Scientist: The binder covers a broad, partly hydrophobic sheet and its bordering loops on a DUF1934 domain-containing protein from Eubacteriales.

The target is: MEPNVLLTIEGQQWNNDEKPQAIRLMTEGRLYRKDPAWYVVYDESEATGMEGTKTTMKVGDDGTVSLIRTGSHGLRMSFSAGSRHITRMETPYGDLDVEIYTSVVQTQISDTGGYIHLGYSIDFNNRERMNTRLDVEIKKRN

The starting 79-residue minibinder is: MKLEYDIEEHKKERREALKILLEVLLEFSEKNGLTKEERREAVKDMMGYVAAFNLGMLPALKKAYEEDKELIEEFVNKR

Backbone model:
Amino acid sequence: MEPNVLLTIEGQQWNNDEKPQAIRLMTEGRLYRKDPAWYVVYDESEATGMEGTKTTMKVGDDGTVSLIRTGSHGLRMSFSAGSRHITRMETPYGDLDVEIYTSVVQTQISDTGGYIHLGYSIDFNNRERMNTRLDVEIKKRN
Amino acid sequence: MKLEYDIEEHKKERREALKILLEVLLEFSEKNGLTKEERREAVKDMMGYVAAFNLGMLPALKKAYEEDKELIEEFVNKR
């Protein structure tokens, strides 16, 4: 529906001990509650290369976070601390197998906003491990 | 949407991101029996699928794709 929050989203990816500089984006989004979870929704744009994709972050009261993309670049990742999540992505060239290991899930969300902090690593085809940090700040718009 | 990342200043990092993508695709291409032509198309088409697991990686990959054509050709022609 109508956007009601400003999102500041910072991402970092690395495959060794050195962290690159953070990629930071700011966008309007929607924050709403649907028991037992909070939902943060925004549209991707040409700036992220994923125009036509809608991204939803579902923050469950049970401490689980789901990142869901629909549209041109669909996927689903589930995060809970210390967990392993295996998913398969269908592509025109075959299936891409992905394993996600979650190390950090820290969230605090209310009707005035909050934050989502995720730390995870991604394993494609059991070979490459990429460490990722995703940090979202949610501020209610006036 | 406003992206705050100076793509021009991070050449080393985006080249490394491209190398990681190509390693993922090499395994993937062998597993799925892609032809050399399909490998070339897949680099371009699959950046988004791989980058969707990370925030903001796709613009960096696209830039590296344009800058580092030699890495693409090496991947395409590998066994």
């Amino acid at each position: 529906m109508e956007p009601n929050v400003l999102l500041t989203i910072e991402g970092q990816q690395w495959n060794n001990d050195e962290k690159p500089q953070a990629i930071r984006l700011m966008t309007e989004g929607r924050l709403y509650r649907k028991d037992p979870a909070w939902y943060v929704v925004y549209d991707e744009s040409e700036a992220t290369g994923m125009e036509g994709t809608k991204t939803t972050m579902k923050v469950g009261d049970d401490g689980t976070v789901s990142l869901i993309r629909t549209g041109s670049h669909g996927l689903r990742m589930s995060f809970s601390a210390g967990s392993r999540h295996i998913t398969r992505m269908e592509t025109p060239y075959g299936d891409l197998d992905v394993e996600i290991y979650t190390s950090v899930v820290q969230t605090q969300i209310s009707d005035t906003g909050g934050y989502i902090h995720l730390g995870y690593s991604i394993d494609f085809n059991n070979r490459e491990r990429m460490n990722t940090r995703l940090d979202v700040e949610i501020k209610k718009r006036n | 949407m406003k992206l705050e990342y100076d793509i021009e200043e991070h050449k080393k990092e985006r080249r490394e991101a491209l190398k990681i993508l190509l390693e993922v695709l090499l395994e993937f291409s062998e597993k799925n029996g892609l032809t050399k032509e399909e490998r070339r198309e897949a680099v371009k088409d699959m950046m988004g699928y791989v980058a969707a697991f990370n925030l903001g990686m796709l613009p960096a990959l696209k830039k590296a794709y344009e800058e580092d054509k030699e890495l693409i050709e090496e991947f395409v022609n590998k066994r």

Colleague: Every structure and binding change here is computed, with nothing measured. The binder's short strand pairs with the target's at Arg24 and Met26, while binder Phe53 and Leu55 lie against the sheet. Each mutant is compared with its parent, the best design so far.

Scientist: Would you expect the binder swaps Met1His+Leu3Glu+Val24Asn to loosen its hold?

Colleague: Yes, the predicted hold is far looser. Binder Met1 and Leu3 normally cover target Leu25, and binder Val24 meets target Phe124. Making them polar plausibly costs hydrophobic contact, but the mutant cannot be placed reliably.

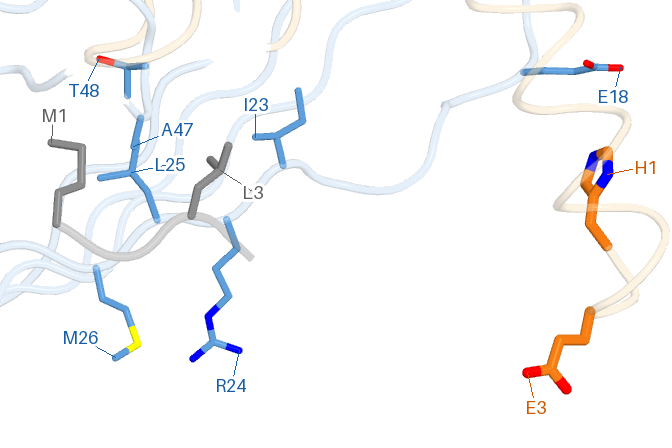
Met1His+Leu3Glu overlaid on the parent's pose near target Ile23 and Leu25, with old side chains gray, new ones orange and target residues blue. Dashes in these pictures mark polar contacts in a single prediction; the text goes by what most predictions agree on, which may be fewer bonds.

Scientist: How does Glu41Lys+Ala52Leu+Leu55Ile compare with the parent?

Colleague: It is predicted to outperform it, and becomes the parent. Binder Leu52 adds target His73 while keeping Leu75. Binder Ile55 retains target Ile9, Leu25 and Leu134, and binder Lys41 only grazes target Tyr93. Leucine's extra reach may help, though no swap is isolated.

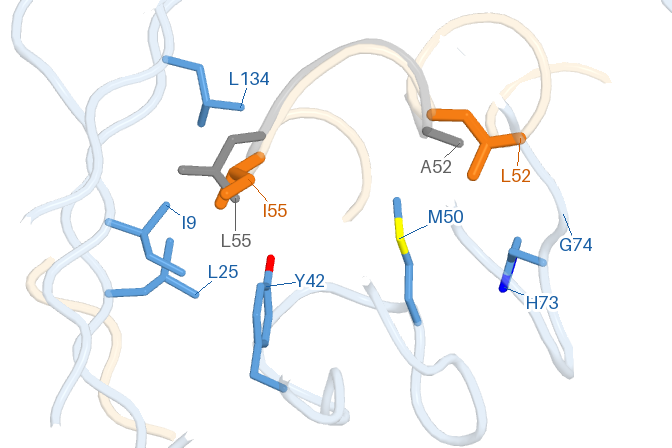
Leu55Ile+Ala52Leu among target Ile9, Leu25, His73 and Leu134.

Scientist: Does Ala42Leu+Met57Val+Leu58His improve binding?

Colleague: No, modelled binding declines sharply. Binder Leu42 keeps target Tyr93, binder Val57 leaves target Met130 for the Gly11 region, and binder His58 hydrogen-bonds to target Glu44. These contacts don't readily explain the drop.

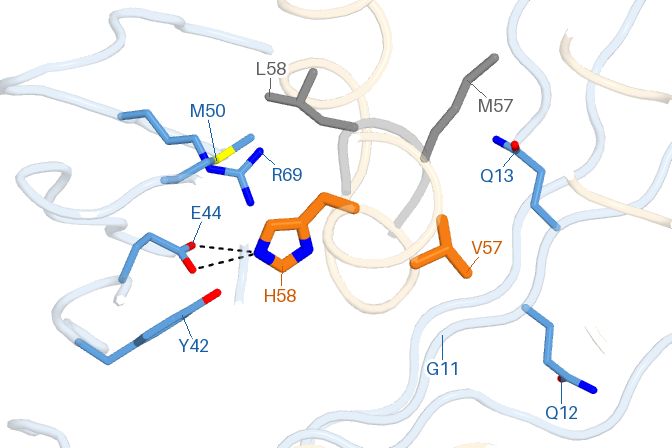
Leu58His+Met57Val near target Gln13, Glu44 and Met50, with the parent overlaid on the new pose.

Scientist: Does Ile20Arg+Tyr49Phe leave binding unchanged?

Colleague: No, predicted binding goes down. Binder Arg20 trades target Trp14 for Glu128, and binder Phe49, lacking the hydroxyl, loses target Thr91. Either change could be responsible.

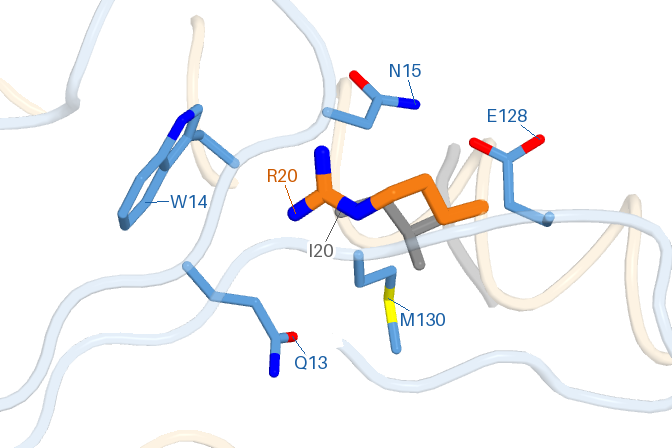
Ile20Arg beside target Trp14, Glu128 and Met130.

Scientist: Would Lys2Glu+Gly56Pro+Pro59Glu loosen the hold?

Colleague: Yes, greatly, in the model. Binder position 2 loses its backbone hydrogen bond to target Met26, and binder Glu59 leaves target Thr48. Binder Pro56 meets target Ile23, but its rigid ring may distort the loop.

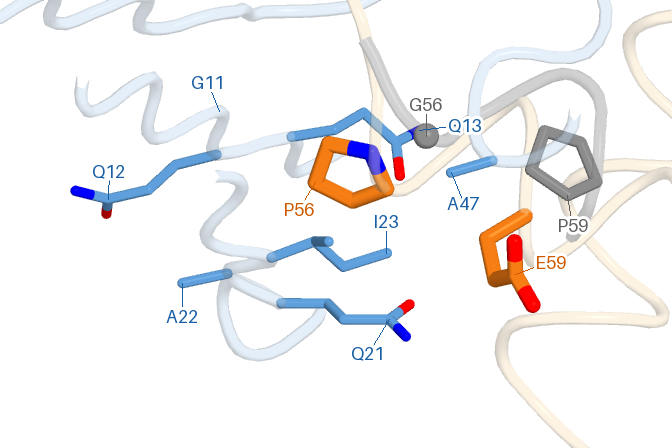
Gly56Pro+Pro59Glu near target Ile23 and Ala47.

Scientist: Evaluate Glu38Trp+Leu52Trp against the parent.

Colleague: It is expected to underperform badly, and has no dependable bound arrangement. In the parent, Glu38 hardly reaches the target, whereas Leu52 nestles against target His73 and Leu75. Tryptophan may be too bulky there.

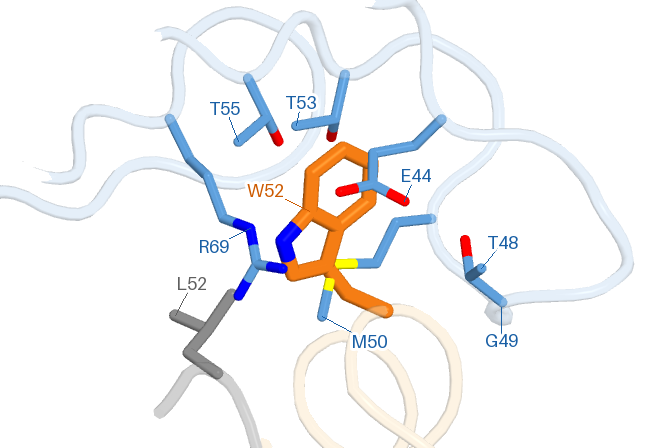
Leu52Trp overlaid on the parent's pose near target Met50 and Arg69.

Scientist: Is binding improved with Leu3Glu+Tyr49Gln?

Colleague: No, computed binding falls steeply. Binder Glu3 gives up target Ile23 and Leu25, while binder Gln49 keeps target Met89 but loses Thr91 and Pro92. Both mutants carrying Leu3Glu fare badly, suggesting that charge suits this nonpolar patch poorly.

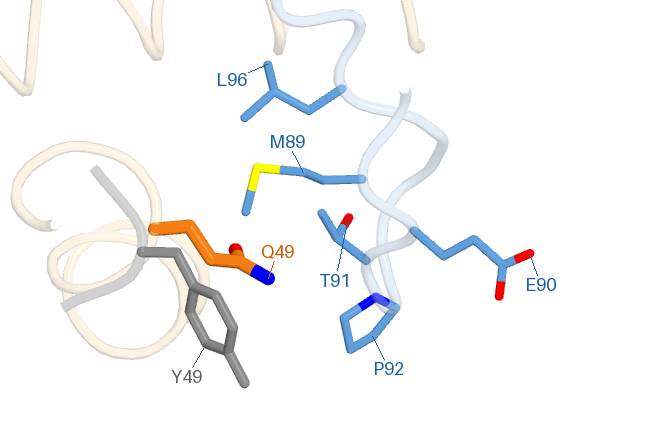
Tyr49Gln beside target Met89, Thr91 and Pro92.

Scientist: Is binding unchanged by Glu13Asp+Phe28Tyr+Leu58Glu?

Colleague: No, it is predicted to go far down. Binder Asp13 leaves target Pro20 and sits near Glu18, where like charges may repel. Binder Tyr28 loses target Leu96, while binder Glu58 stays against target Gly49.

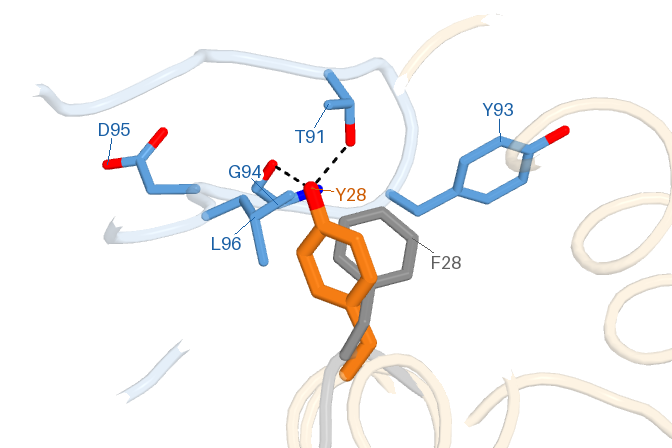
Phe28Tyr near target Tyr93 and Leu96, with the parent overlaid on the new pose.

Scientist: Would you expect Glu4Leu+Ile55Leu to loosen the hold?

Colleague: Yes, the modelled hold loosens. Binder Leu4 preserves strand pairing but removes a negative charge beside target Arg24. Restoring binder Leu55 comes with loss of target Leu134, and its neighbors lose backbone hydrogen bonds to target Tyr120 and Arg69. Either swap could matter.

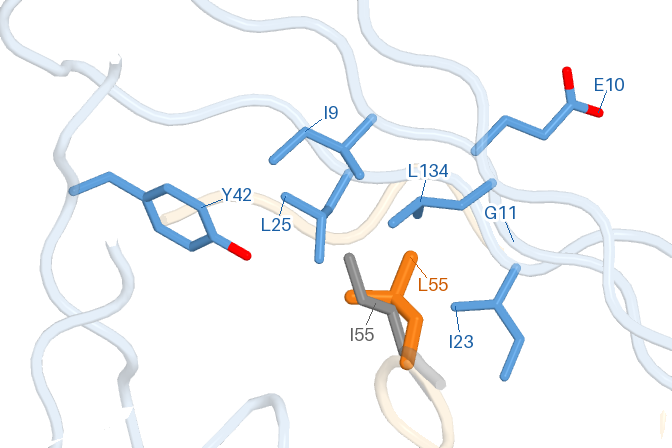
Ile55Leu among target Ile9, Leu25 and Leu134.

Scientist: How does Glu23Ser+Glu27Tyr measure up?

Colleague: It probably matches the parent in predicted binding, and isn't kept. Binder Ser23 replaces a like-charge pairing with a hydrogen bond to target Glu128, while binder Tyr27 forfeits the salt bridge to target Arg127. Gain and loss may cancel.

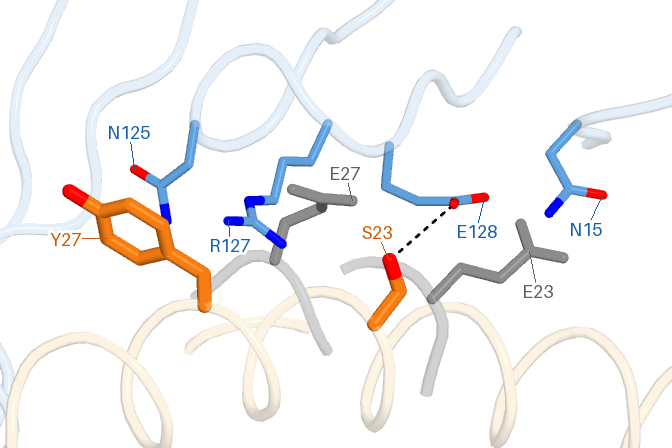
Glu27Tyr+Glu23Ser beside target Asn125, Arg127 and Glu128.

Scientist: Does Glu27Arg+Leu34Phe bind better than the parent?

Colleague: No, predicted binding declines. Binder Arg27 hydrogen-bonds to the backbone of target Asn125, but turns the salt bridge with target Arg127 into likely repulsion. Binder position 34 meets target Tyr93 either way.

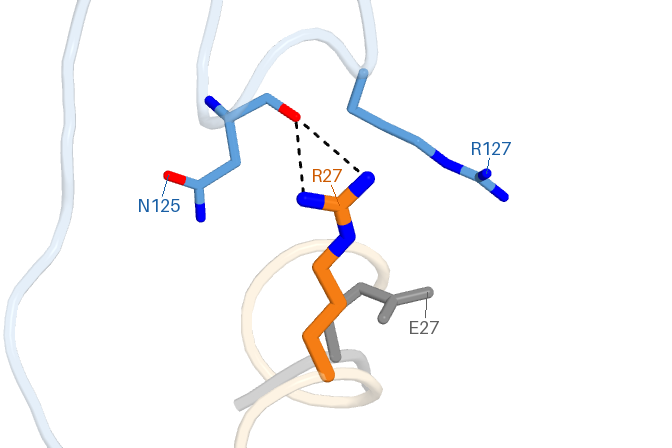
Glu27Arg near target Asn125 and Arg127, with the parent overlaid on the new pose.

Scientist: Does Glu23Asp+Lys41Glu+Asn54Asp leave binding as it is?

Colleague: No, computed binding drops. Binder Asp23 loses a hydrogen bond to target Asn15, and binder Asp54 loses those to target Gln13 and Arg69, which may explain it. Binder position 41 stays peripheral.

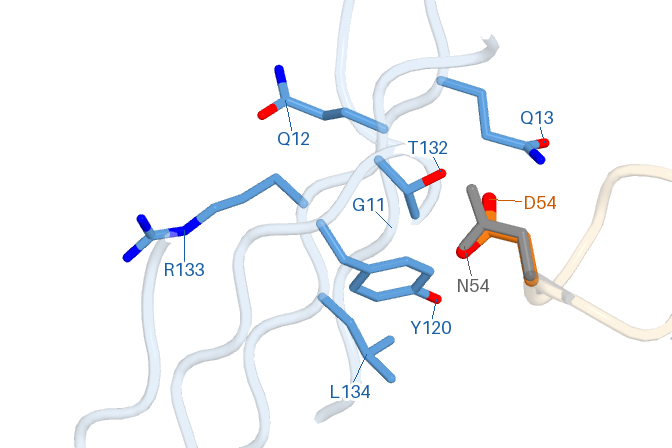
Asn54Asp near target Gln13 and Thr132.

Scientist: Would Glu38Tyr+Asn54Asp+Pro59Leu weaken the hold?

Colleague: Yes, the predicted hold is much weaker. Binder Tyr38 remains marginal, and binder Leu59 shifts from target Thr48 to Ile23. Binder Asp54 again lacks both hydrogen bonds, hinting that the neutral amide fits better.

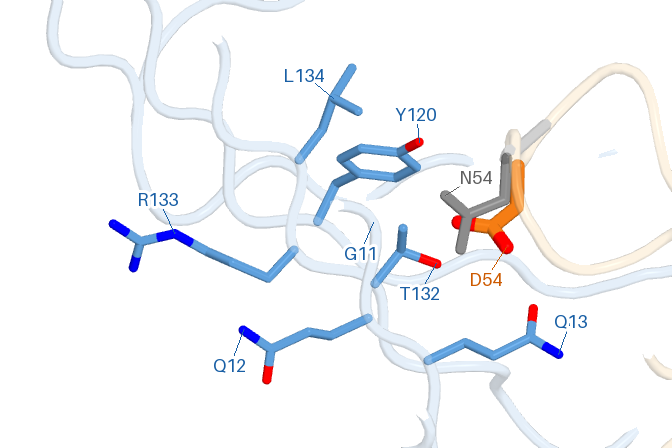
Asn54Asp with target Gly11, Gln13 and Thr132.

Scientist: Evaluate Ile20Ala+Glu38Asp.

Colleague: It is predicted to underperform the parent. Binder Ala20 touches target Glu128 instead of Trp14, Asn15 and Met130, while binder Asp38 scarcely engages. Alanine is perhaps too small to cover that patch.

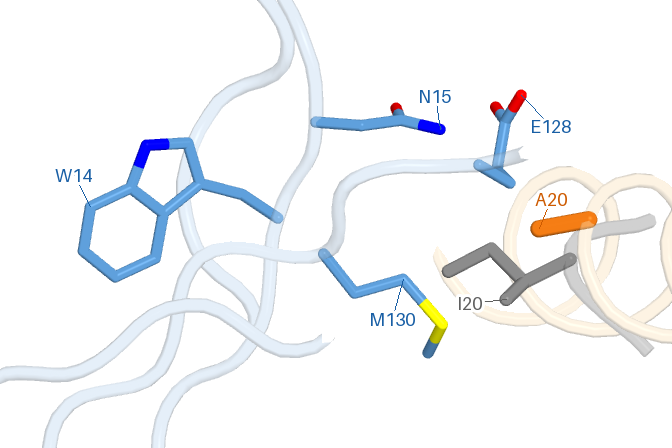
Ile20Ala beside target Trp14, Asn15 and Met130.

Scientist: Does Glu13Gln+Val50Met improve binding?

Colleague: Yes, predicted binding improves, making this the parent. Binder Gln13 keeps target Pro20 and adds a hydrogen bond to the backbone of target Gln21. Binder Met50 meets target Phe124, as valine does. The new bond may help, but so might methionine's longer, flexible chain.

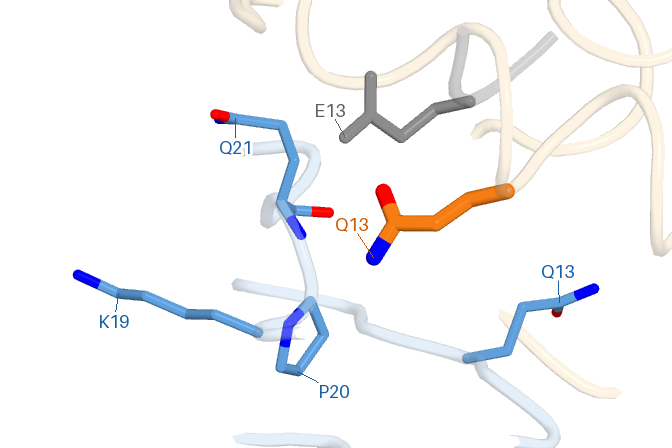
Glu13Gln beside target Pro20 and Gln21.

Scientist: Is binding unchanged with Gln13Tyr+Val24Ile+Asp45Gly?

Colleague: No, modelled binding goes down sharply. Binder Tyr13 loses the bond to target Gln21, and binder Gly45 loses one to target Tyr93, while binder Ile24 keeps valine's partners. Glycine may also destabilize its helix.

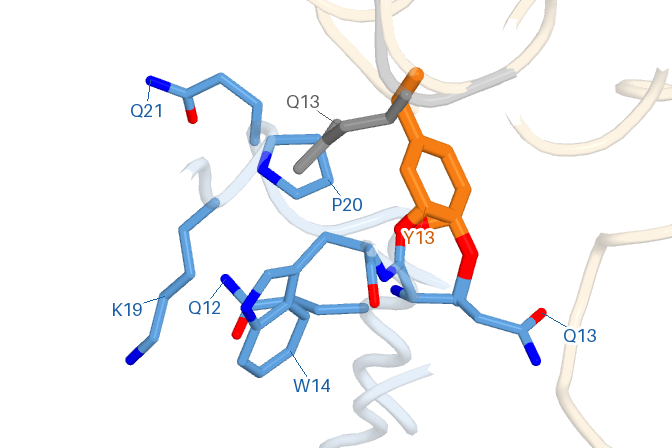
Gln13Tyr near target Trp14, Pro20 and Gln21.

Scientist: Would His10Gly+Glu23Ser+Leu52Met loosen the hold?

Colleague: Yes, it is predicted to loosen. Binder Met52 adds target Gly74 and Met89, and binder Ser23 bonds to target Arg127. However, binder Gly10 trades target Ile23 for a backbone bond to target Gln21. Lost packing or a floppier helix may outweigh the gains.

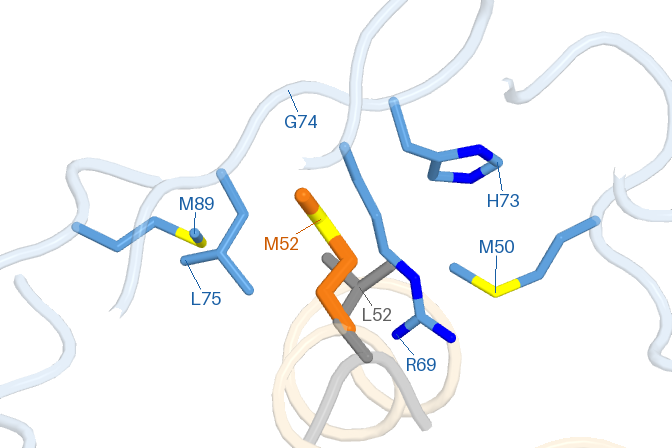
Leu52Met among target His73, Gly74, Leu75 and Met89.

Scientist: Which design is best overall?

Colleague: The one carrying Glu13Gln+Glu41Lys+Val50Met+Ala52Leu+Leu55Ile. It is predicted to bind far better than the start, with a confidently modelled interface.

Its sequence is: MKLEYDIEEHKKQRREALKILLEVLLEFSEKNGLTKEERRKAVKDMMGYMALFNIGMLPALKKAYEEDKELIEEFVNKR

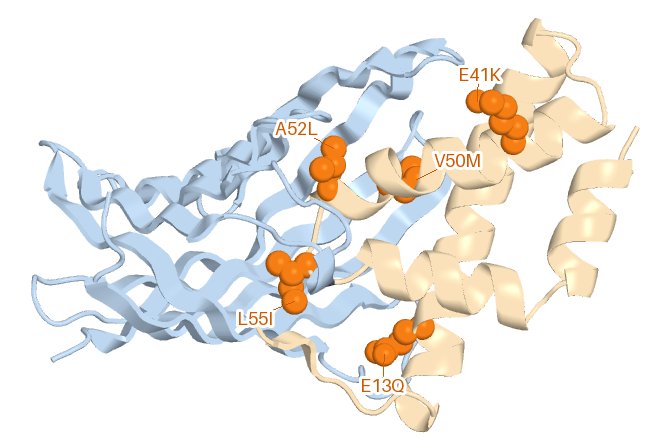
The final complex, with the target pale blue, the binder pale orange and side chains that differ from the start as orange spheres.

Scientist: What does this target want from a binder?

Colleague: The predictions favor a hydrophobic center: binder Leu52 against target His73 and Leu75, binder Met50 and Phe53 against target Phe124, and binder Ile55 against target Ile9 and Leu134. Nonpolar binder Met1 and Leu3 cover target Leu25 beside the paired strands, and binder Ile20 covers target Met130. Aromatic binder Phe28 and Tyr49 flank the target's Tyr93 loop.

Around these, they favor matched polar groups: amides at binder 13 and 54, binder Asp45 bonding to target Tyr93, and an acidic or neutral residue facing target Arg127. They argue against charge at binder 3, tryptophan at 52, aspartate at 54 and glycine in the contacting helices. Because the swaps come in groups, each of these preferences remains an inference.